Mutating a helical minibinder against a YwqK family antitoxin

The surface covered by this binder was a stretch of beta strands and adjoining loops, where aromatic and aliphatic side chains lay among polar and charged ones. It belonged to a YwqK family antitoxin from Enterobacteriaceae, and the 74-residue minibinder rested against it mainly through its second helix. None of these designs was made or assayed, so all structures and effects on binding are computed predictions.

Target sequence: MIFCKKIYIGLFSVCVFFPLPTFSASEGLRSDKFVDPERNRQVIITRYNAEQLEYFQEFSGGIPDGIYQSWWKNGQRKYKTFFVKGKENGVIHYWYKNGSKQFTGSVKDGVLDGELTSWYRNGNEWTKENYARGKKDGVWKSWYENQKLSSVLIFSSGEILKCSSWDSEGNRVYTGSEKKKCKSIHDEYYTMPMESEDPG

Starting binder sequence: MKNEKRIKEIIEVIIELIEKIEKLLKDGGNNEKDLEKIIKLIEIIEILVFLLQIVVMDEKIDKRMRDLRGFRRN

The two are predicted to dock like this:
Amino acid sequence: MIFCKKIYIGLFSVCVFFPLPTFSASEGLRSDKFVDPERNRQVIITRYNAEQLEYFQEFSGGIPDGIYQSWWKNGQRKYKTFFVKGKENGVIHYWYKNGSKQFTGSVKDGVLDGELTSWYRNGNEWTKENYARGKKDGVWKSWYENQKLSSVLIFSSGEILKCSSWDSEGNRVYTGSEKKKCKSIHDEYYTMPMESEDPG
Amino acid sequence: MKNEKRIKEIIEVIIELIEKIEKLLKDGGNNEKDLEKIIKLIEIIEILVFLLQIVVMDEKIDKRMRDLRGFRRN
Repeated sequence: MIFCKKIYIGLFSVCVFFPLPTFSASEGLRSDKFVDPERNRQVIITRYNAEQLEYFQEFSGGIPDGIYQSWWKNGQRKYKTFFVKGKENGVIHYWYKNGSKQFTGSVKDGVLDGELTSWYRNGNEWTKENYARGKKDGVWKSWYENQKLSSVLIFSSGEILKCSSWDSEGNRVYTGSEKKKCKSIHDEYYTMPMESEDPG
Repeated sequence: MKNEKRIKEIIEVIIELIEKIEKLLKDGGNNEKDLEKIIKLIEIIEILVFLLQIVVMDEKIDKRMRDLRGFRRN
């Protein structure tokens, strides 16, 4: 059994869950039994309203440890990650308001490290990117919504070394290493407006 | 922006609760009713600290995603 205490700050509400002690049914808080370290875990849930979750976060010893999950006001998943002793570790997920995947990436000790994949709202792949200890690295690819390749970039330690681009019919437009051109291609094919949480 | 306002509001409430605890301690603080009030105020502050951590983390996650993808607030 879990206790939930609600507190309101404006429209923001929160529930704090506490695990029941194994001996609370015995009418006493006193026990000679070994104390379980799990008694130092908390789960916080917040809501937009009675039926719509906003945040879910696990804690150990008062710091983030475990699952973090958030939702859009329409009930669809928004973001999910996993914490180890206050730092993100594992796979991070972001979803569009329509419920489809927006991107996933690998995080180690709080920074991107590994592959990152993103998608268009229709579920088609948009980008495949790579990071090494938080810096852009390796081969990067992007596609048009029609699934034809739009660009390839080569990064090393955050710097663009080479780039290629194609039009939406598959014709090559550029291949080279000119820094301003490669930056322009990156900016054209790898950026998007952020969805607002409450557009109004 | 929304998170900045939320963070400020949470901190202001925590400060107000601390001030209320201080007043209860100055005005007597030893009777059973005052101690019960203080305990309840501390419980509320604990919840607000957890909430503050969540809101700060949400802002950090949003900022990182904007930085990595060139996302812009509309």

Each round made one mutation in the binder and compared it with the reference, meaning the best design up to that point.

Round 1 tried M65R, which was expected to hurt binding severely. In the starting design, this second-helix methionine lay against target Y79, Y94 and F103. The arginine variant could not be placed reliably, so there were no new contacts to inspect. Probably the aromatic patch suited a nonpolar side chain and could not compensate for burying a charge.

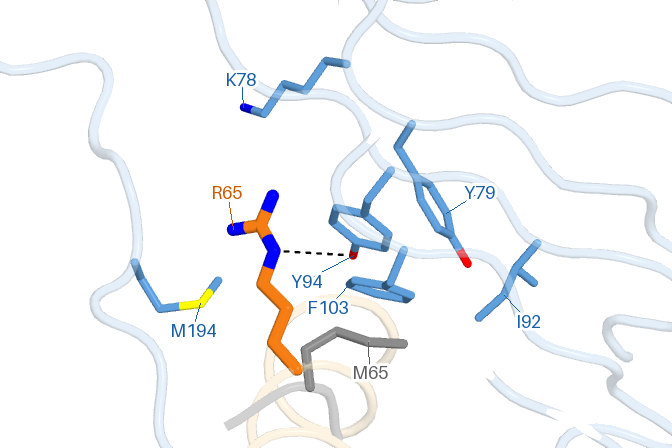
M65R is shown near target Y79, Y94 and F103, with the old side chain gray, the new one orange and target residues blue. In every panel, a dashed line is a polar contact in that particular model; the text follows the consensus of the predictions, so the two can differ.

F50T, in round 2, was predicted to hurt. From its place earlier in the second helix, the phenylalanine had touched target Q42, I44, F59 and G62. Threonine reached only I44 and F59, and the binder shifted on the surface. The short, branched side chain seemingly covered too little of this site.

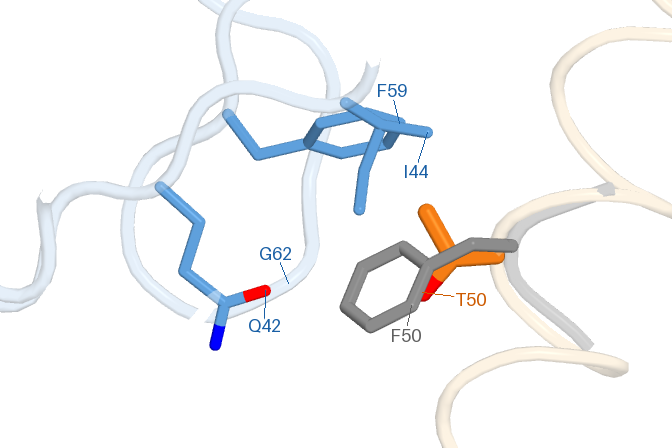
F50T is shown with target Q42, I44, F59 and G62.

Round 3 brought I54V, with no appreciable change in predicted binding. Both side chains sat against target I44, Y55, Q57 and F59. Valine keeps the branched, nonpolar character of isoleucine with one carbon fewer, which apparently sufficed. The reference kept I54.

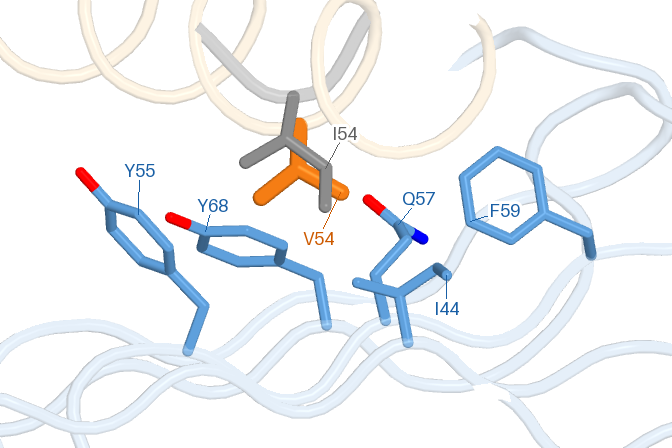
I54V appears among target I44, Y55, Q57 and F59.

In round 4, L48I was expected neither to help nor to hurt. Leucine had only grazed target I9, while isoleucine settled against it. Other contacts appeared too, including a salt bridge from binder D58 to target K78. These additions brought no evident advantage, and the starting design remained the reference.

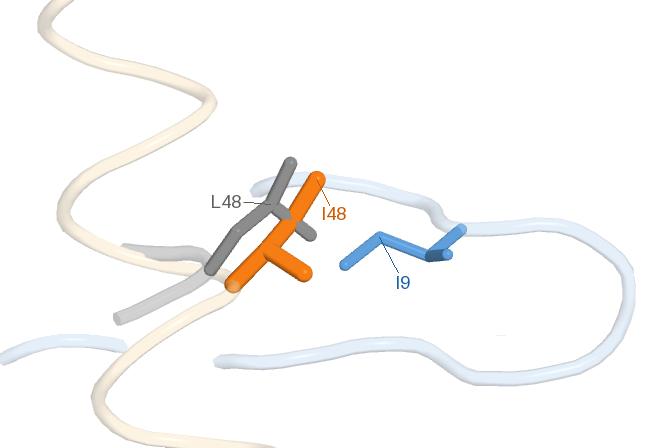
L48I is drawn beside target I9.

Round 5 introduced F50Q, which was expected to help and became the new reference. Glutamine kept the packing against target I44 and F59, and exchanged the ring's contacts with target Q42 and G62 for hydrogen bonds to K33 and Q42. This suggested a site with a nonpolar floor and a polar rim, suited to a carbon stem ending in an amide. Neighbors adjusted as well: binder I47 met target K33, binder Q53 moved its packing from target F59 to P64, and binder L51 left target F12.

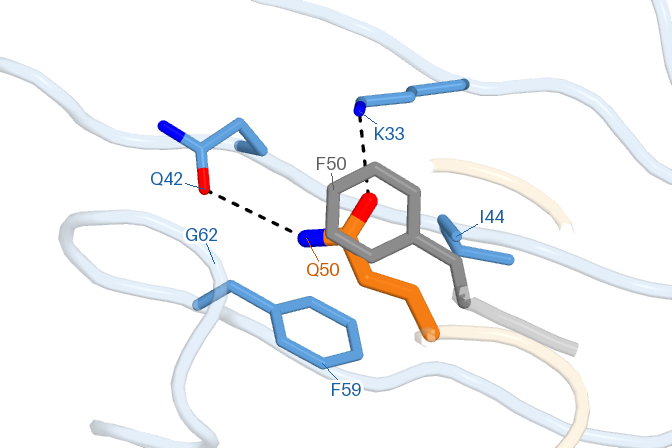
F50Q is shown with target K33, Q42, I44 and F59.

With Q50 in place, round 6 tested D58N, and the prediction was that it would hurt. Aspartate had packed against and hydrogen bonded to target Y55 while forming a salt bridge with target K78. Asparagine kept the Y55 contacts and added a hydrogen bond to target Y68, but lost the salt bridge. The missing charge was a plausible cause, although binder Q50 also lost its hydrogen bond to target Q42. D58 stayed.

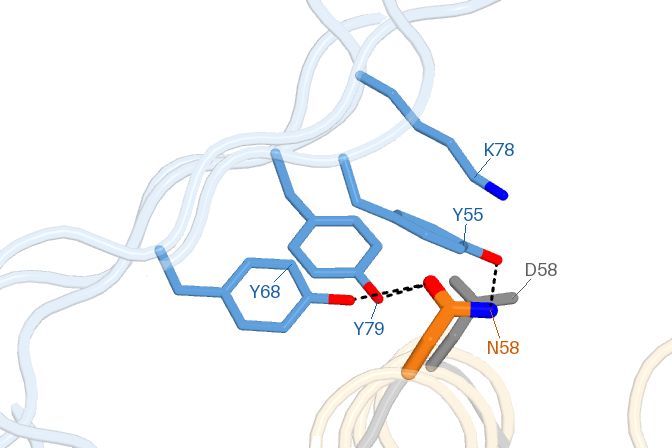
D58N appears next to target Y55, Y68 and K78.

Round 7 applied M65R to the Q50 reference, where it was expected to hurt badly. Methionine had rested on target Y94, Q102 and F103, and with arginine there was again no trustworthy bound arrangement. Seeing this in both backgrounds strengthened the inference that the patch could not accommodate a long, charged side chain.

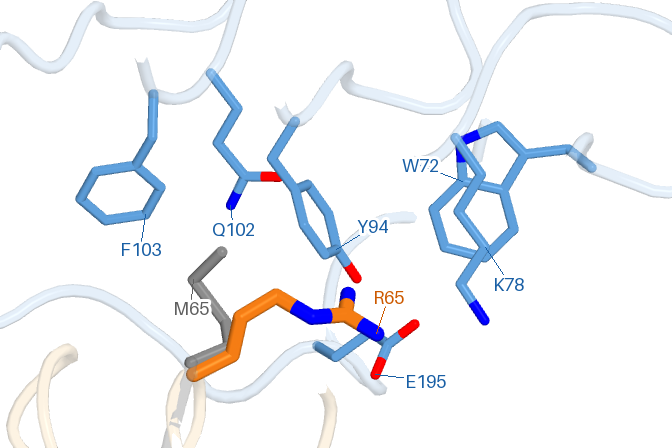
The M65R variant is laid onto the earlier design's pose, near target Y94, Q102 and F103.

I54M followed in round 8 and left predicted binding about level. Methionine retained the contacts with target I44, Y55, Q57 and F59, adding packing against F56 and a backbone hydrogen bond to Y68. However, the binder moved, and its Q53 lost a hydrogen bond to the backbone of target G62. Gains and losses may have cancelled, and the mutation was dropped.

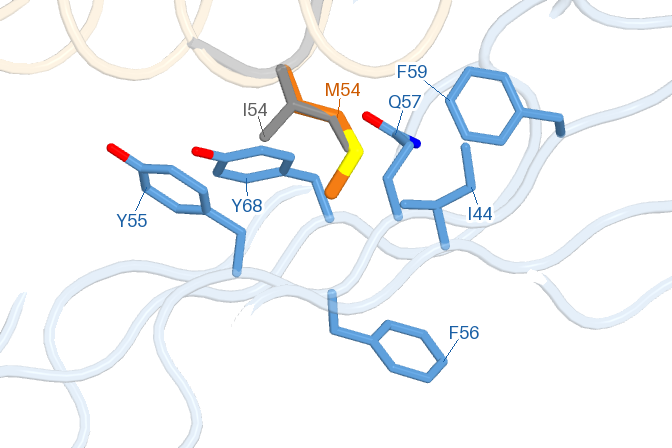
I54M is drawn with target I44, Y55, F56, Q57, F59 and Y68.

For R69L in round 9, little effect was expected either way. Near the end of the second helix, arginine had lain against target M192 and shared a backbone-to-backbone hydrogen bond with it. Leucine preserved both and also reached target F103 and W126, while binder I61 and M65 lost contact with target Y94 and Q102, respectively. A main-chain bond needs no particular side chain, which may explain the tolerance. The reference kept R69.

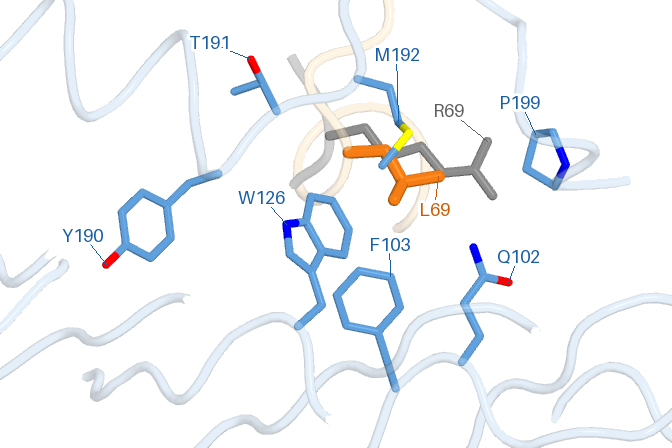
R69L is shown near target F103, W126 and M192.

Round 10 made M57I, a mutation expected to help, and it joined Q50 in the reference. Methionine had contacted target Y68 and F83; isoleucine held both and added target P64. A compact, less flexible side chain plausibly fitted better among these rings. The gain came even though binder D58 and D62 lost their salt bridges to target K78 and binder L68 left target L116. That cast doubt on the salt bridge as the whole explanation for D58N.

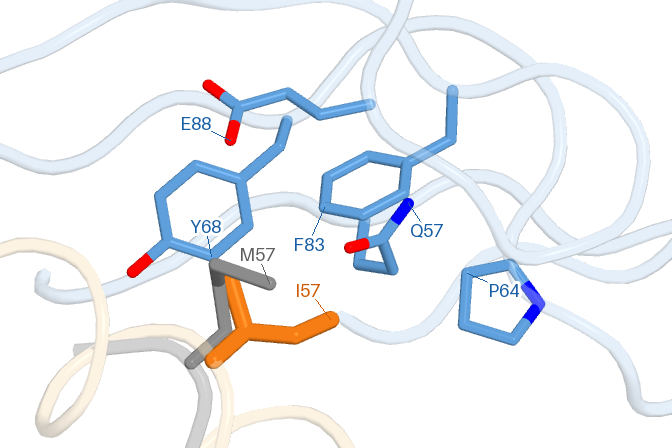
M57I appears among target P64, Y68 and F83.

In round 11, F71K made no real difference to predicted binding and was set aside. The phenylalanine, in the binder's tail, had merely brushed target M194, and lysine found no lasting partner. Binder R69 gained hydrogen bonds to target S118 and T127, but position 71 itself seemed to contribute little.

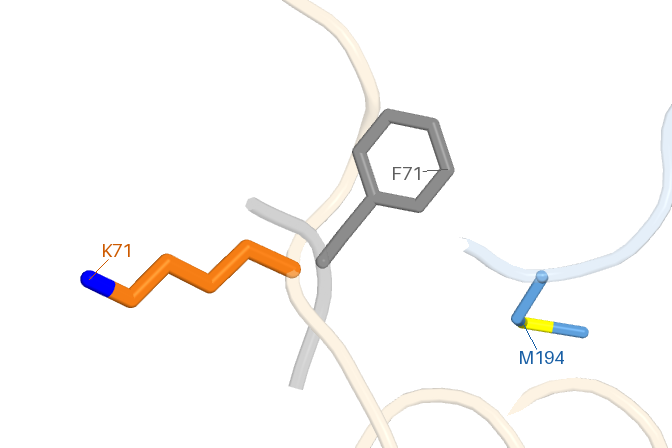
F71K is drawn beside target M194.

D62Y, the round 12 mutation, was predicted to be neutral. Aspartate was by now only in marginal contact with target K78, and tyrosine leaned on target M194 instead. Tolerance of such a change in size and charge suggested a peripheral position. The reference was unchanged.

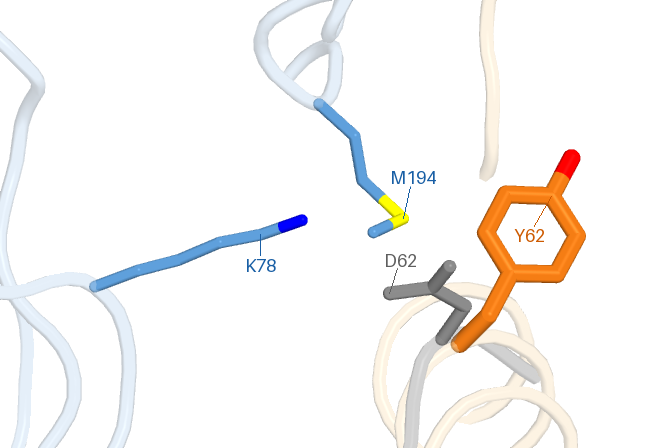
D62Y is shown with target K78 and M194.

Round 13 tested Q50A, which was expected to hurt. Alanine still touched target I44 and F59 but could not make glutamine's hydrogen bond to target K33. New packing by binder Q53 on target F59 and binder L68 on target L116 did not make up the difference. This supported a role for the polar tip of Q50, which was retained.

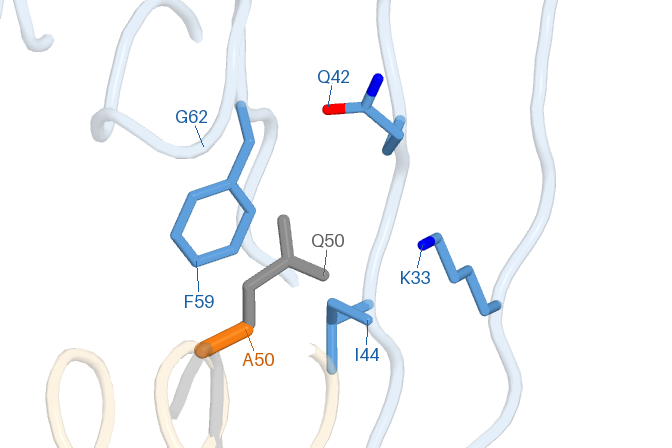
Q50A appears near target K33, I44 and F59.

Round 14 moved to the first helix with E16L, and the expected effect was negligible. Neither glutamate nor leucine held a persistent contact with the target, so there was presumably little at the interface to gain or lose. E16 remained.

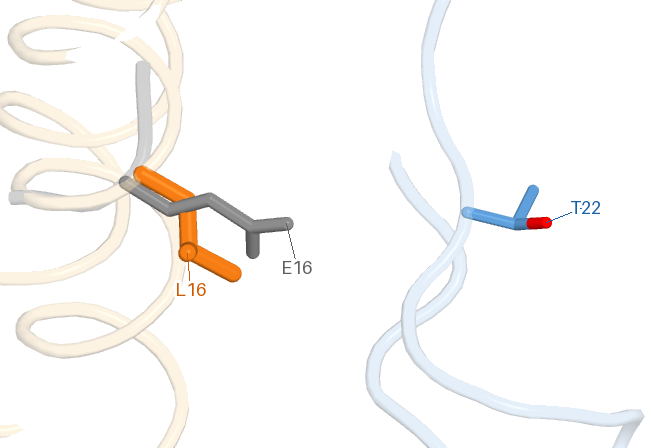
E16L is drawn with target T22.

With M65V in round 15, binding was predicted to stay much the same. Valine contacted target Y94 and F103 as methionine had. Elsewhere, binder D58 and D62 regained their salt bridges to target K78, and binder L68 traded target Y131 for L116. Set beside the arginine results, this implied that nonpolar character mattered more here than methionine's exact shape. The reference kept M65.

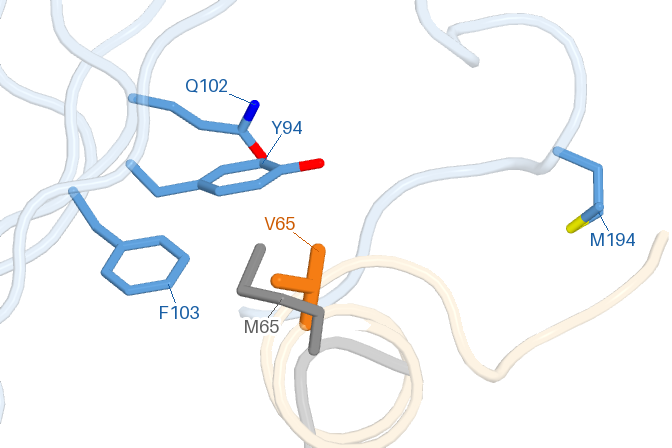
M65V is shown against target Y94 and F103.

Round 16 tried I47L, expected to bring neither help nor harm. Leucine maintained isoleucine's packing against target K33 and extended to target I44, while binder E43 formed a salt bridge with target K5. The contacts did not explain why these additions yielded nothing, and the mutation was not kept.

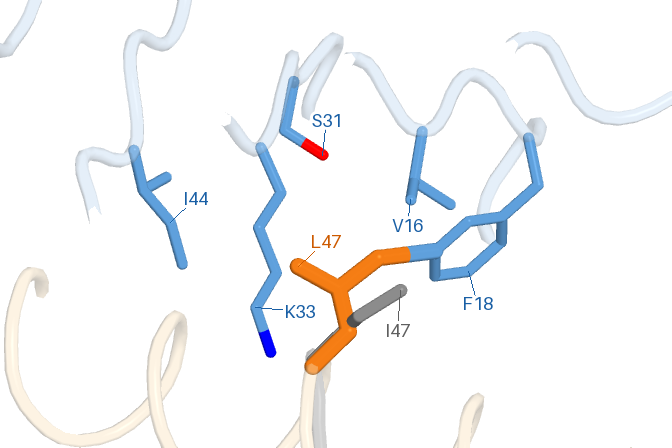
I47L appears beside target K33 and I44.

Q50Y came in round 17 and was predicted to hurt. Tyrosine covered target Q42, I44, F59 and G62, as the original phenylalanine had, and hydrogen bonded to Q42. It lacked glutamine's bond to target K33, however, and binder Q53 moved from target P64 back to F59. A polar tip alone was apparently insufficient, and its placement probably mattered. Q50 stayed.

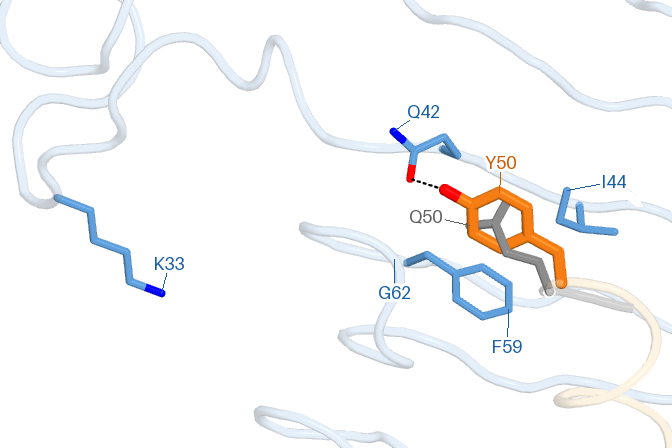
Q50Y is drawn with target K33, Q42, I44, F59 and G62.

In round 18, I47V left expected binding essentially unchanged and was not adopted. Valine lay against target K33 just as isoleucine did, suggesting that a modest aliphatic side chain was enough to meet the lysine's carbon chain.

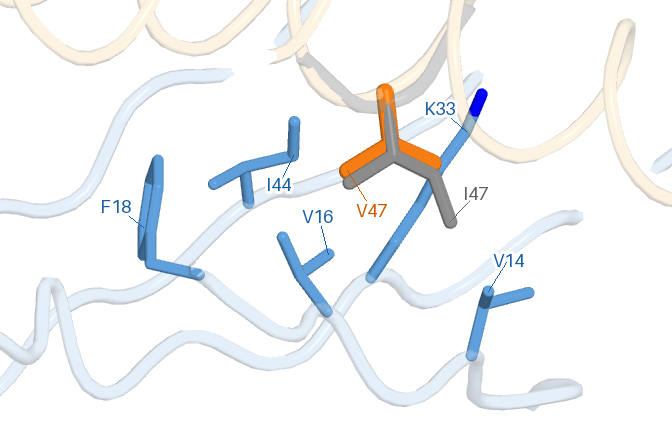
I47V is shown near target K33 and I44.

The best design overall carried F50Q and M57I. Together they were expected to help greatly relative to the start, and the interface was predicted with confidence.

Final binder sequence: MKNEKRIKEIIEVIIELIEKIEKLLKDGGNNEKDLEKIIKLIEIIEILVQLLQIVVIDEKIDKRMRDLRGFRRN

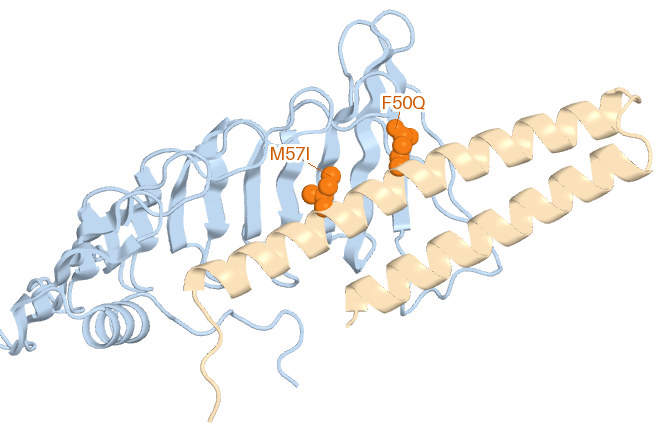
The final complex is shown with the target pale blue, the binder pale orange and the side chains changed by F50Q and M57I as orange spheres.

For this target, the predictions favored a helix that laid nonpolar side chains along the strands, with well-placed polar groups beside them. Binder I54, I57, I61, M65 and L68 formed that nonpolar stripe, running from target I44 and F59 past Y68 and Y79 to Y94 and F103. Isoleucine was preferred over methionine at binder position 57, whereas 54 accepted isoleucine, valine or methionine, and 65 accepted methionine or valine. Positions 61 and 68 were never varied, so their roles rested on modelled contacts alone, as did those of binder Q53 at target G62 and binder R64 at target Y79 and E88.

Among the binder's polar residues, the predictions favored aspartate over asparagine at 58, beside target Y55, and glutamine at 50, the only residue tried there that hydrogen bonded to target K33. They argued against small or aromatic replacements for that glutamine, and most strongly against arginine at 65. The mutations tried at binder positions 16, 47, 48, 62, 69 and 71 made little predicted difference, even though several added contacts.